Editing a nanobody against an ankyrin repeat protein

The target is an ankyrin repeat domain-containing protein from Bacteroidota, possibly a single domain of it.

Target sequence: MINYPPKIILALGEAIDGNDKIFYWLMKNGYPELAALANSIQANEEAFDWLMKNGFQSFAALSNAIDDDKKSYYWLKKHNYELLMIICDASKGDDFSLKWLEERNLKEFIHLCLKIRVKKLQQQKDYSDYHKIHF

Starting nanobody, numbered sequentially along the chain: QVQLVESGGGLVQPGGSLRLSCVDSRSISSNYILNWYRQAPGKERELVAALFKAGYTLYADSVKGRFTISRDNAKNTVYLQMRDLKPEDTAVYYCNLRNPDTVEETPWGQGTQVTVSS

Folding the sequences together gives this model.
């Protein structure tokens, strides 16, 4: 993931945030794997399967790890996907992982993690409101 | 270490056909994303077609329905079949491979010139 141009990582963050123009731009301009990742993070099973079939198992594992799948997180660790583990942890608000990105001047990945976090928190809130589960 | 050689370009009249070839002097991984790009004079290089591991294909809107990307694993060759060629297809065509795990791409070759002129 580090070898993508910074503007492409920013585009991934915008696609996760719901920008359909940027989502389709990624698909049409040689980055369908990032469009698939954006949808897989939003629980699209077809996008997850596409990642697995097309050699993007690390992105599929990231998507699952963001949703607290411990097996997928261990898989990332076992295969030395350090940046993907940092993205997972930072997207959940881990301060160490956010500092790790800051220290390396990886602003586009900080932006990505914040977009993921906002999306996942909104999904949790919508689910709670729908079922009227209150804490 | 991976070197790609493009061939099959030439001068063709509008409405004509060409088949471009891209040969890897080393074995091409079946996991790699196969790409064709083109660059017209004074323009940025643009993606024309891509072929993914599971057979998913991607085409630029300007060539969709006219161009077909394919591979022959036995020959370590990627093809771009171009039909109904138009003057706006005039460019140098390049192939490369992208590793889906590392995102790293093979270096650009010399390319092959396609000229569509009456």
């Amino acid at each position: 993931m580090i070898n993508y141009p910074p503007k492409i990582i920013l585009a991934l963050g915008e696609a996760i945030d719901g920008n359909d123009k940027i989502f389709y731009w990624l698909m049409k301009n040689g980055y369908p794997e990032l469009a698939a990742l954006a949808n897989s993070i939003q629980a699209n099973e077809e996008a997850f399967d596409w990642l697995m079939k097309n050699g993007f198992q690390s992105f599929a594992a990231l998507s699952n790890a963001i949703d607290d799948d411990k097996k997928s997180y261990y898989w990332l660790k076992k295969h030395n996907y350090e940046l993907l583990m940092i993205i997972c942890d930072a997207s959940k608000g881990d301060d160490f992982s956010l500092k790790w990105l800051e220290e390396r001047n990886l602003k586009e990945f900080i932006h990505l993690c914040l977009k993921i976090r906002v999306k996942k928190l909104q999904q949790q809130k919508d689910y709670s409101d729908y079922h009227k589960i209150h804490f | 270490q991976v070197q790609l050689v493009e061939s099959g370009g030439g001068l063709v009249q509008p409405g004509g056909s060409l088949r471009l070839s891209c040969v890897d002097s080393r074995s091409i991984s079946s996991n790699y994303i196969l790409n064709w790009y083109r660059q017209a004079p004074g323009k940025e290089r643009e993606l024309v077609a891509a072929l993914f591991k599971a057979g998913y294909t991607l085409y630029a809107d300007s060539v969709k329905g006219r161009f077909t990307i394919s591979r022959d694993n036995a020959k370590n060759t990627v093809y771009l079949q171009m039909r109904d060629l138009k003057p706006e297809d005039t460019a140098v065509y390049y192939c490369n491979l992208r590793n889906p795990d590392t995102v790293e791409e093979t270096p650009w070759g010399q390319g092959t010139q396609v000229t569509v002129s009456s």

Every structure and binding outcome here comes from computation rather than experiment.

Q: The starting design is the current lead. What happens when its CDR2 receives Lys53Ala and its CDR3 Val103Phe?

A: Binding is predicted to weaken sharply. Binder Lys53 rests against target Asn54, and Val103 against target Tyr4. The variant cannot be placed reliably, so the cost of shortening one side chain cannot be separated from that of enlarging the other.

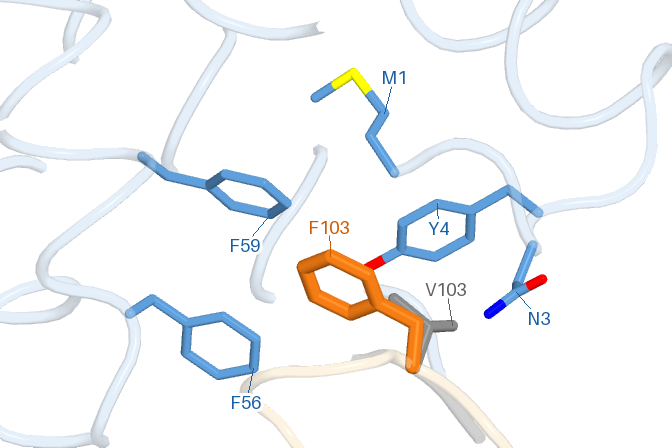
Val103Phe near target Asn3, Tyr4 and Phe56, with the old side chain gray, the new one orange and target residues blue. Here and below, any dashes link polar atoms that lie close in one sampled model; only those that persist from model to model count as bonds in the text.

Q: How do Lys53Pro and Val103Gly fare at the same positions?

A: The variant ranks worse, and its pose is uncertain. Proline constrains the backbone beside target Asn54, while glycine removes the side chain that meets target Tyr4. Either could matter.

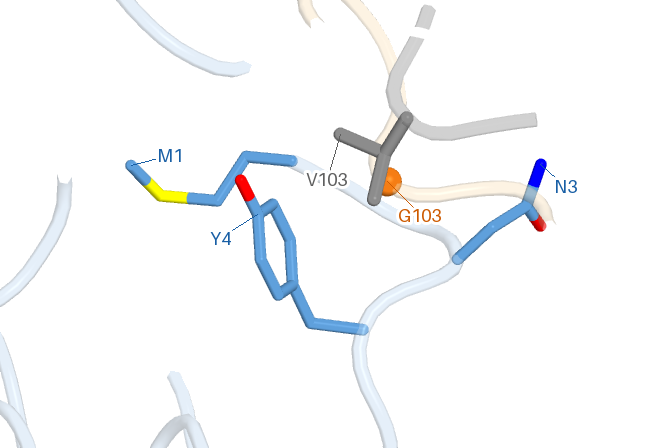
Val103Gly beside target Met1, Asn3 and Tyr4.

Q: What does Phe52Tyr do in CDR2?

A: Predicted binding is essentially unchanged, and the current lead stays. The ring still lies against target Pro32, Trp50 and Phe56, and its new hydroxyl hydrogen-bonds to target Glu33. That bond may only repay the cost of taking the hydroxyl out of water.

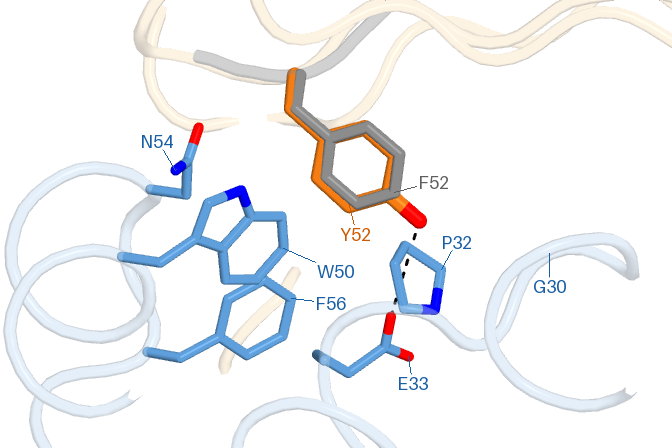
Phe52Tyr among target Pro32, Glu33, Trp50 and Phe56.

Q: What follows from Leu58Asp in CDR2 with Pro100Met in CDR3?

A: The complex is predicted to be strongly destabilized. Binder Leu58 touches target Lys28 and Pro32, while Pro100 sits against target Gly55 and Phe56. No dependable pose emerges, but placing charge beside a nonpolar ring and loosening CDR3 are both plausible costs.

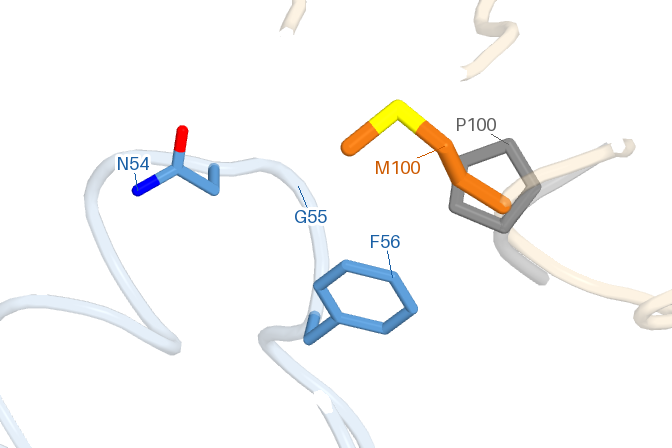
Pro100Met near target Asn54, Gly55 and Phe56.

Q: How does CDR2 respond to Phe52Trp with Tyr56Thr?

A: This variant is predicted to bind worse. Both original rings contact target Pro32 and Trp50. Tryptophan might crowd that patch and threonine might leave it uncovered, though the new arrangement is too uncertain to tell.

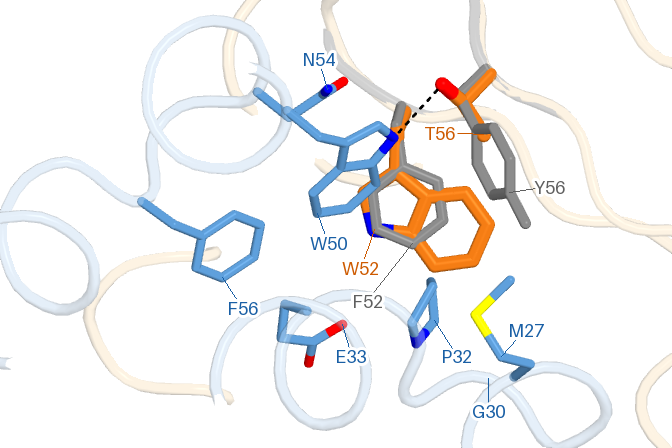
Phe52Trp and Tyr56Thr around target Pro32, Trp50 and Phe56.

Q: What about Tyr56Met in CDR2 with Arg98His in CDR3?

A: The pair ranks far worse, with no trustworthy pose. Binder Arg98 forms a salt bridge with target Glu33 and a hydrogen bond to the backbone of target Gly30. Histidine, shorter and mostly neutral, probably cannot keep these, and the ring facing target Trp50 goes too.

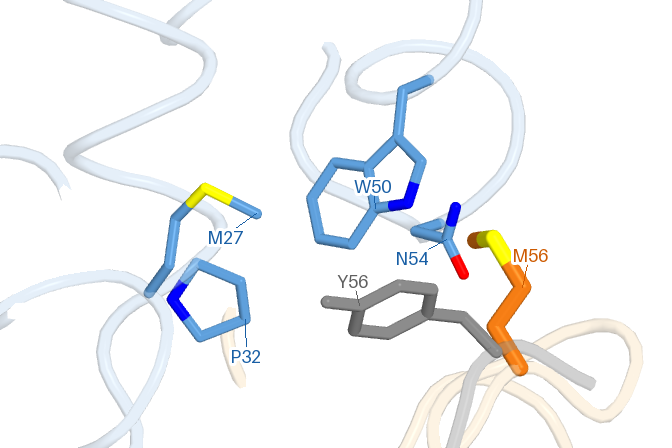
Tyr56Met, laid onto the earlier design's pose, near target Pro32 and Trp50.

Q: And Tyr56Val combined with Pro100Met?

A: Predicted binding weakens greatly. The binder gives up rings that meet target Pro32 and Trp50 in one place, and Gly55 and Phe56 in another. Both replacements are nonpolar, suggesting that shape matters, but the pose is unresolved.

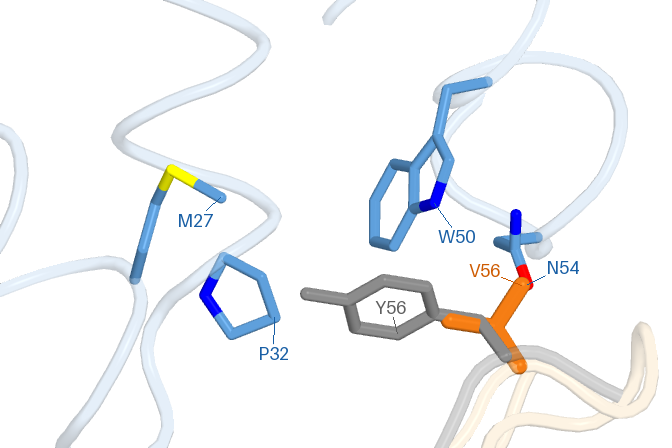
Tyr56Val, laid onto the earlier design's pose, beside target Pro32 and Trp50.

Q: What does Lys53Pro do alone?

A: It ranks worse, so this edit is costly even with binder Val103 intact. Proline may sacrifice lysine's contact with target Asn54 or distort CDR2; the model is too uncertain to say which.

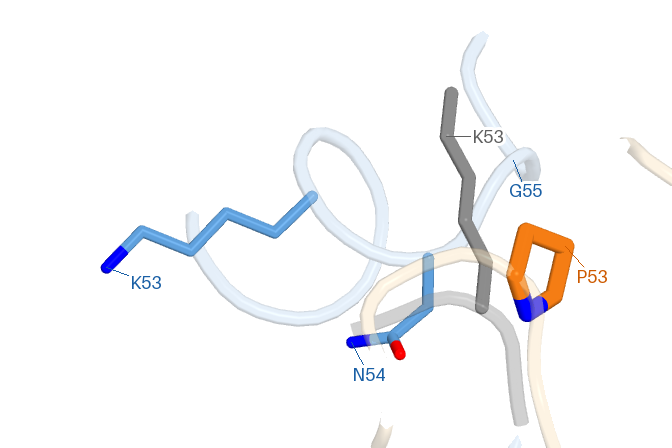
Binder Lys53Pro near target Lys53, Asn54 and Gly55.

Q: How does Pro100Phe fare in CDR3?

A: It is predicted to weaken binding severely, and no firm pose is found. Proline's compact ring sits against target Gly55 and Phe56. As both methionine variants also rank far worse, the site may need a small residue or a constrained backbone.

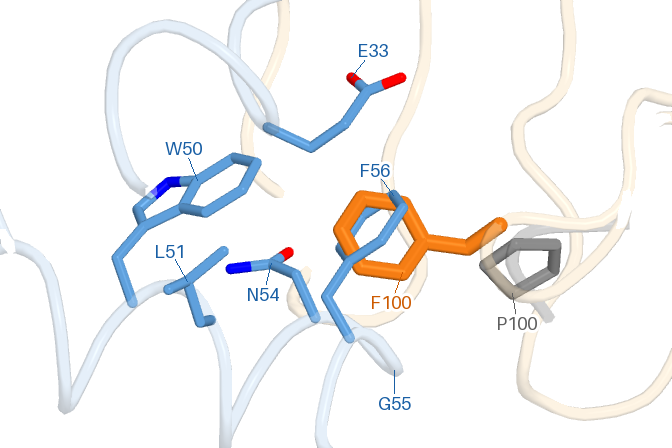
Pro100Phe, laid onto the earlier design's pose, near target Trp50, Gly55 and Phe56.

Q: What is the effect of Glu104Leu, further along CDR3?

A: It is predicted to strengthen binding, and the variant becomes the current lead. Glutamate only grazes target Asn3, whereas leucine settles against it. The gain plausibly comes from closer packing and from removing a charge with no partner on the target.

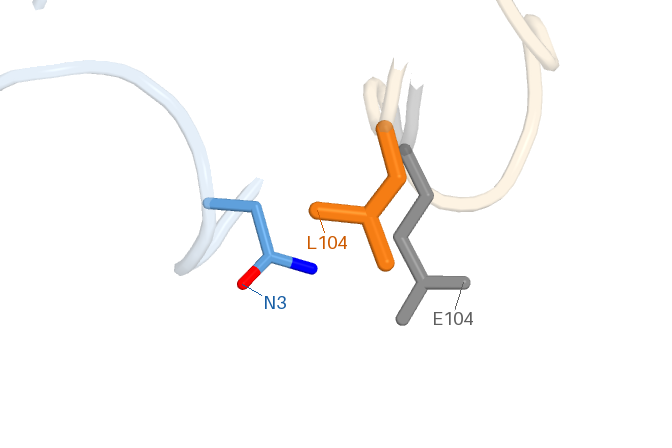
Glu104Leu beside target Asn3.

Q: With Leu104 in place, what do Pro100Phe and Val103Leu do?

A: They rank far worse, and the binder's position becomes unclear. Both edits alter contact sites, at target Phe56 and Tyr4 respectively. Pro100Phe is very costly alone, so this says little about leucine at 103.

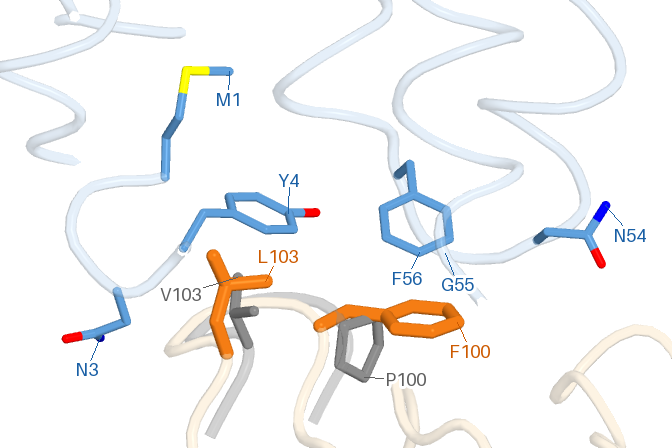
Val103Leu and Pro100Phe, laid onto the earlier design's pose, near target Tyr4, Gly55 and Phe56.

Q: What comes of Lys53Ser with Tyr56Trp in CDR2?

A: The variant is predicted to bind worse. Serine trades lysine's packing for a hydrogen bond to the backbone of target Asn54. Tryptophan keeps target Pro32 and Trp50 and reaches Met27, while binder Leu58 shifts from target Pro32 to Lys28. These contacts do not clearly explain the loss.

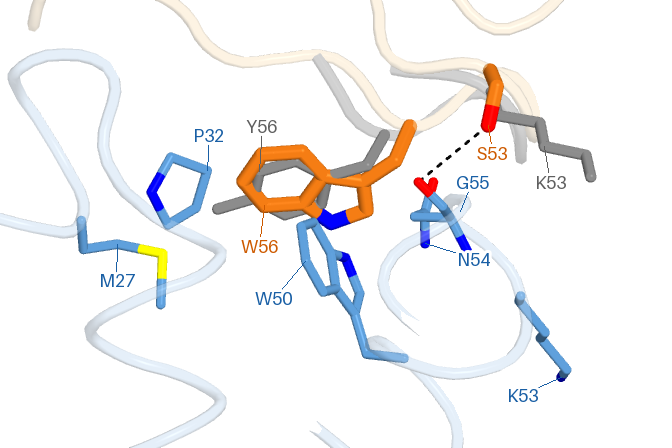
Binder Tyr56Trp and Lys53Ser near target Met27, Pro32, Trp50 and Asn54.

Q: What happens with Arg98Tyr in CDR3?

A: This edit is predicted to destabilize the complex greatly, leaving no credible pose. Neutral tyrosine cannot replace the salt bridge to target Glu33 and may also miss the target's Gly30 backbone. Together with the histidine variant, this suggests a need for arginine's charge and reach.

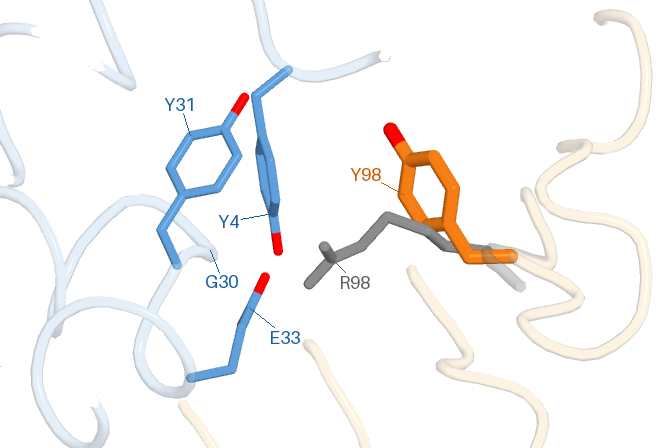
Arg98Tyr, laid onto the earlier design's pose, near target Gly30 and Glu33.

Q: How does Phe52Tyr fare when joined by Ala54Ser in CDR2?

A: The pair ranks better and is carried into the current lead. Binder Ser54 keeps alanine's contact with target Lys53 and its backbone hydrogen bond to target Asn54, and adds a further bond to Asn54. Tyr52 keeps the ring's contacts and also touches target Asn54 here. Since Phe52Tyr alone is neutral, serine's hydroxyl probably helps, though the edits may cooperate.

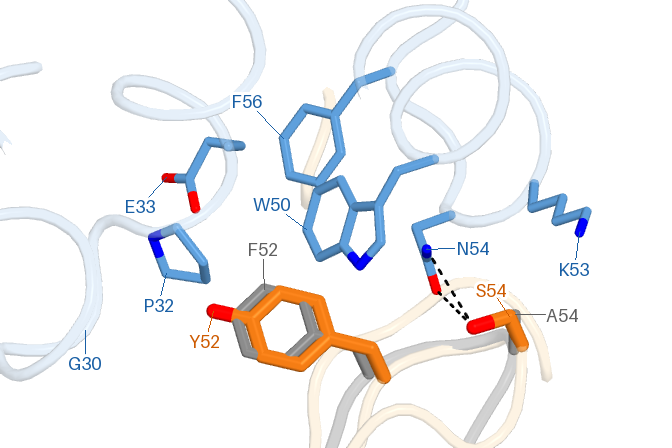
Binder Phe52Tyr and Ala54Ser around target Pro32, Trp50, Lys53, Asn54 and Phe56.

Q: What do Tyr32Asp in CDR1 and Asp101Glu in CDR3 do?

A: Binding is predicted to strengthen, and both join the current lead. Binder Asp101 merely brushes target Met1, Gly55 and Tyr81, whereas the longer glutamate hydrogen-bonds to Tyr81. Binder position 32 has no lasting target contact before or after. The new bond is a plausible explanation, but neither edit is tested alone.

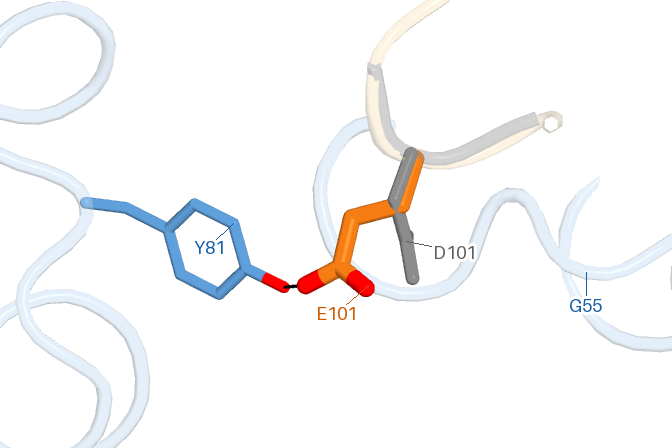
Asp101Glu near target Gly55 and Tyr81.

Q: What results from Ile33Pro in CDR1 with Tyr52Arg in CDR2?

A: The variant ranks far worse and has no convincing pose. Binder Ile33 and Tyr52 both touch target Phe56, and Tyr52 also covers target Pro32 and Trp50. Arginine may suit this nonpolar patch poorly, and proline may disturb the backbone.

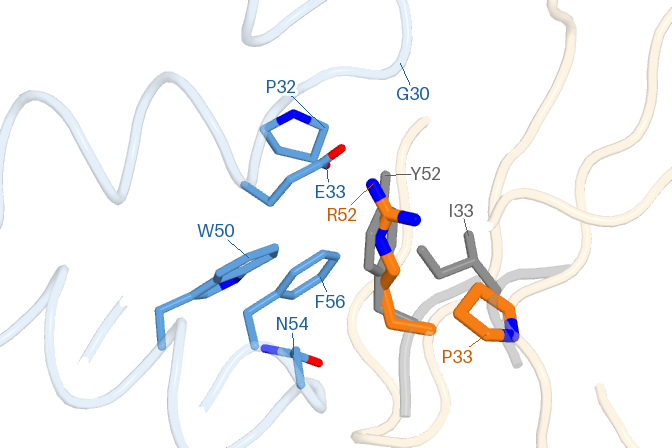
Tyr52Arg and Ile33Pro, laid onto the earlier design's pose, near target Pro32, Trp50 and Phe56.

Q: What do Ser54Asp and Tyr56Met do in CDR2?

A: They are predicted to weaken binding substantially. Aspartate retains the hydrogen bonds to target Asn54 and lies against it, but loses contact with target Lys53. Methionine still meets target Pro32 and Trp50, while binder Tyr52 loses target Phe56. A partly buried charge or poorer aromatic packing could be responsible.

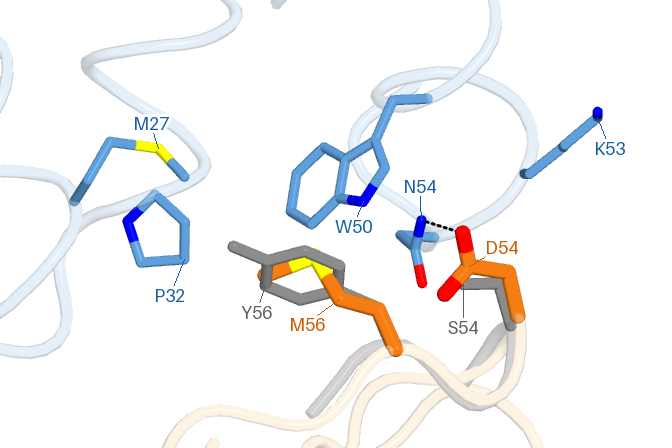
Binder Ser54Asp and Tyr56Met near target Pro32, Trp50, Lys53 and Asn54.

The best design overall carries Tyr32Asp, Phe52Tyr, Ala54Ser, Asp101Glu and Glu104Leu. It ranks far better than the start, and its predicted interface is moderately confident.

Final sequence: QVQLVESGGGLVQPGGSLRLSCVDSRSISSNDILNWYRQAPGKERELVAALYKSGYTLYADSVKGRFTISRDNAKNTVYLQMRDLKPEDTAVYYCNLRNPETVLETPWGQGTQVTVSS

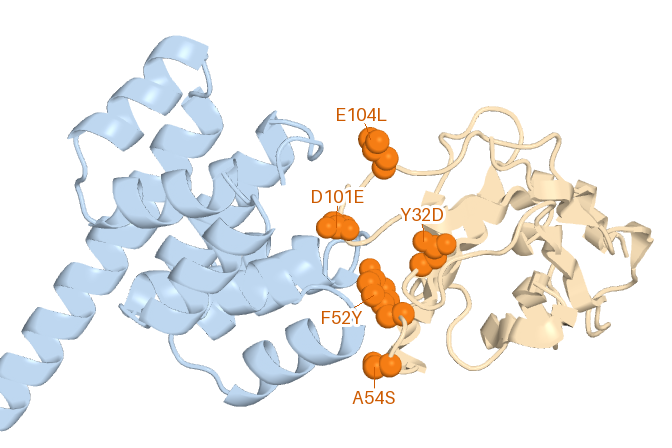
The whole final complex, with the target pale blue, the binder pale orange and side chains that differ from the start as orange spheres.

The predictions favor covering the target's Pro32, Trp50 and Phe56 patch with phenylalanine or tyrosine at binder position 52 and tyrosine at 56, flanked by nonpolar Ile33 and Leu58. They also favor Arg98 facing target Glu33 and Gly30, compact Pro100 against target Phe56, and Lys53 beside target Asn54.

Predicted gains come with modest edits around that core: a small hydroxyl at binder position 54 for target Asn54, glutamate at 101 to reach target Tyr81, and leucine at 104 against target Asn3. Only the leucine is tested alone. Nearby, the backbone of binder Thr102 bonds to target Asn3, and Val103 meets target Tyr4.

The clearest things to avoid are proline at binder position 53, tyrosine at 98 and phenylalanine at 100, each of which ranks worse alone. Every variant replacing binder Ile33, Tyr56, Leu58 or Val103 also ranks worse, but always alongside another edit, so the case for keeping those residues is less certain.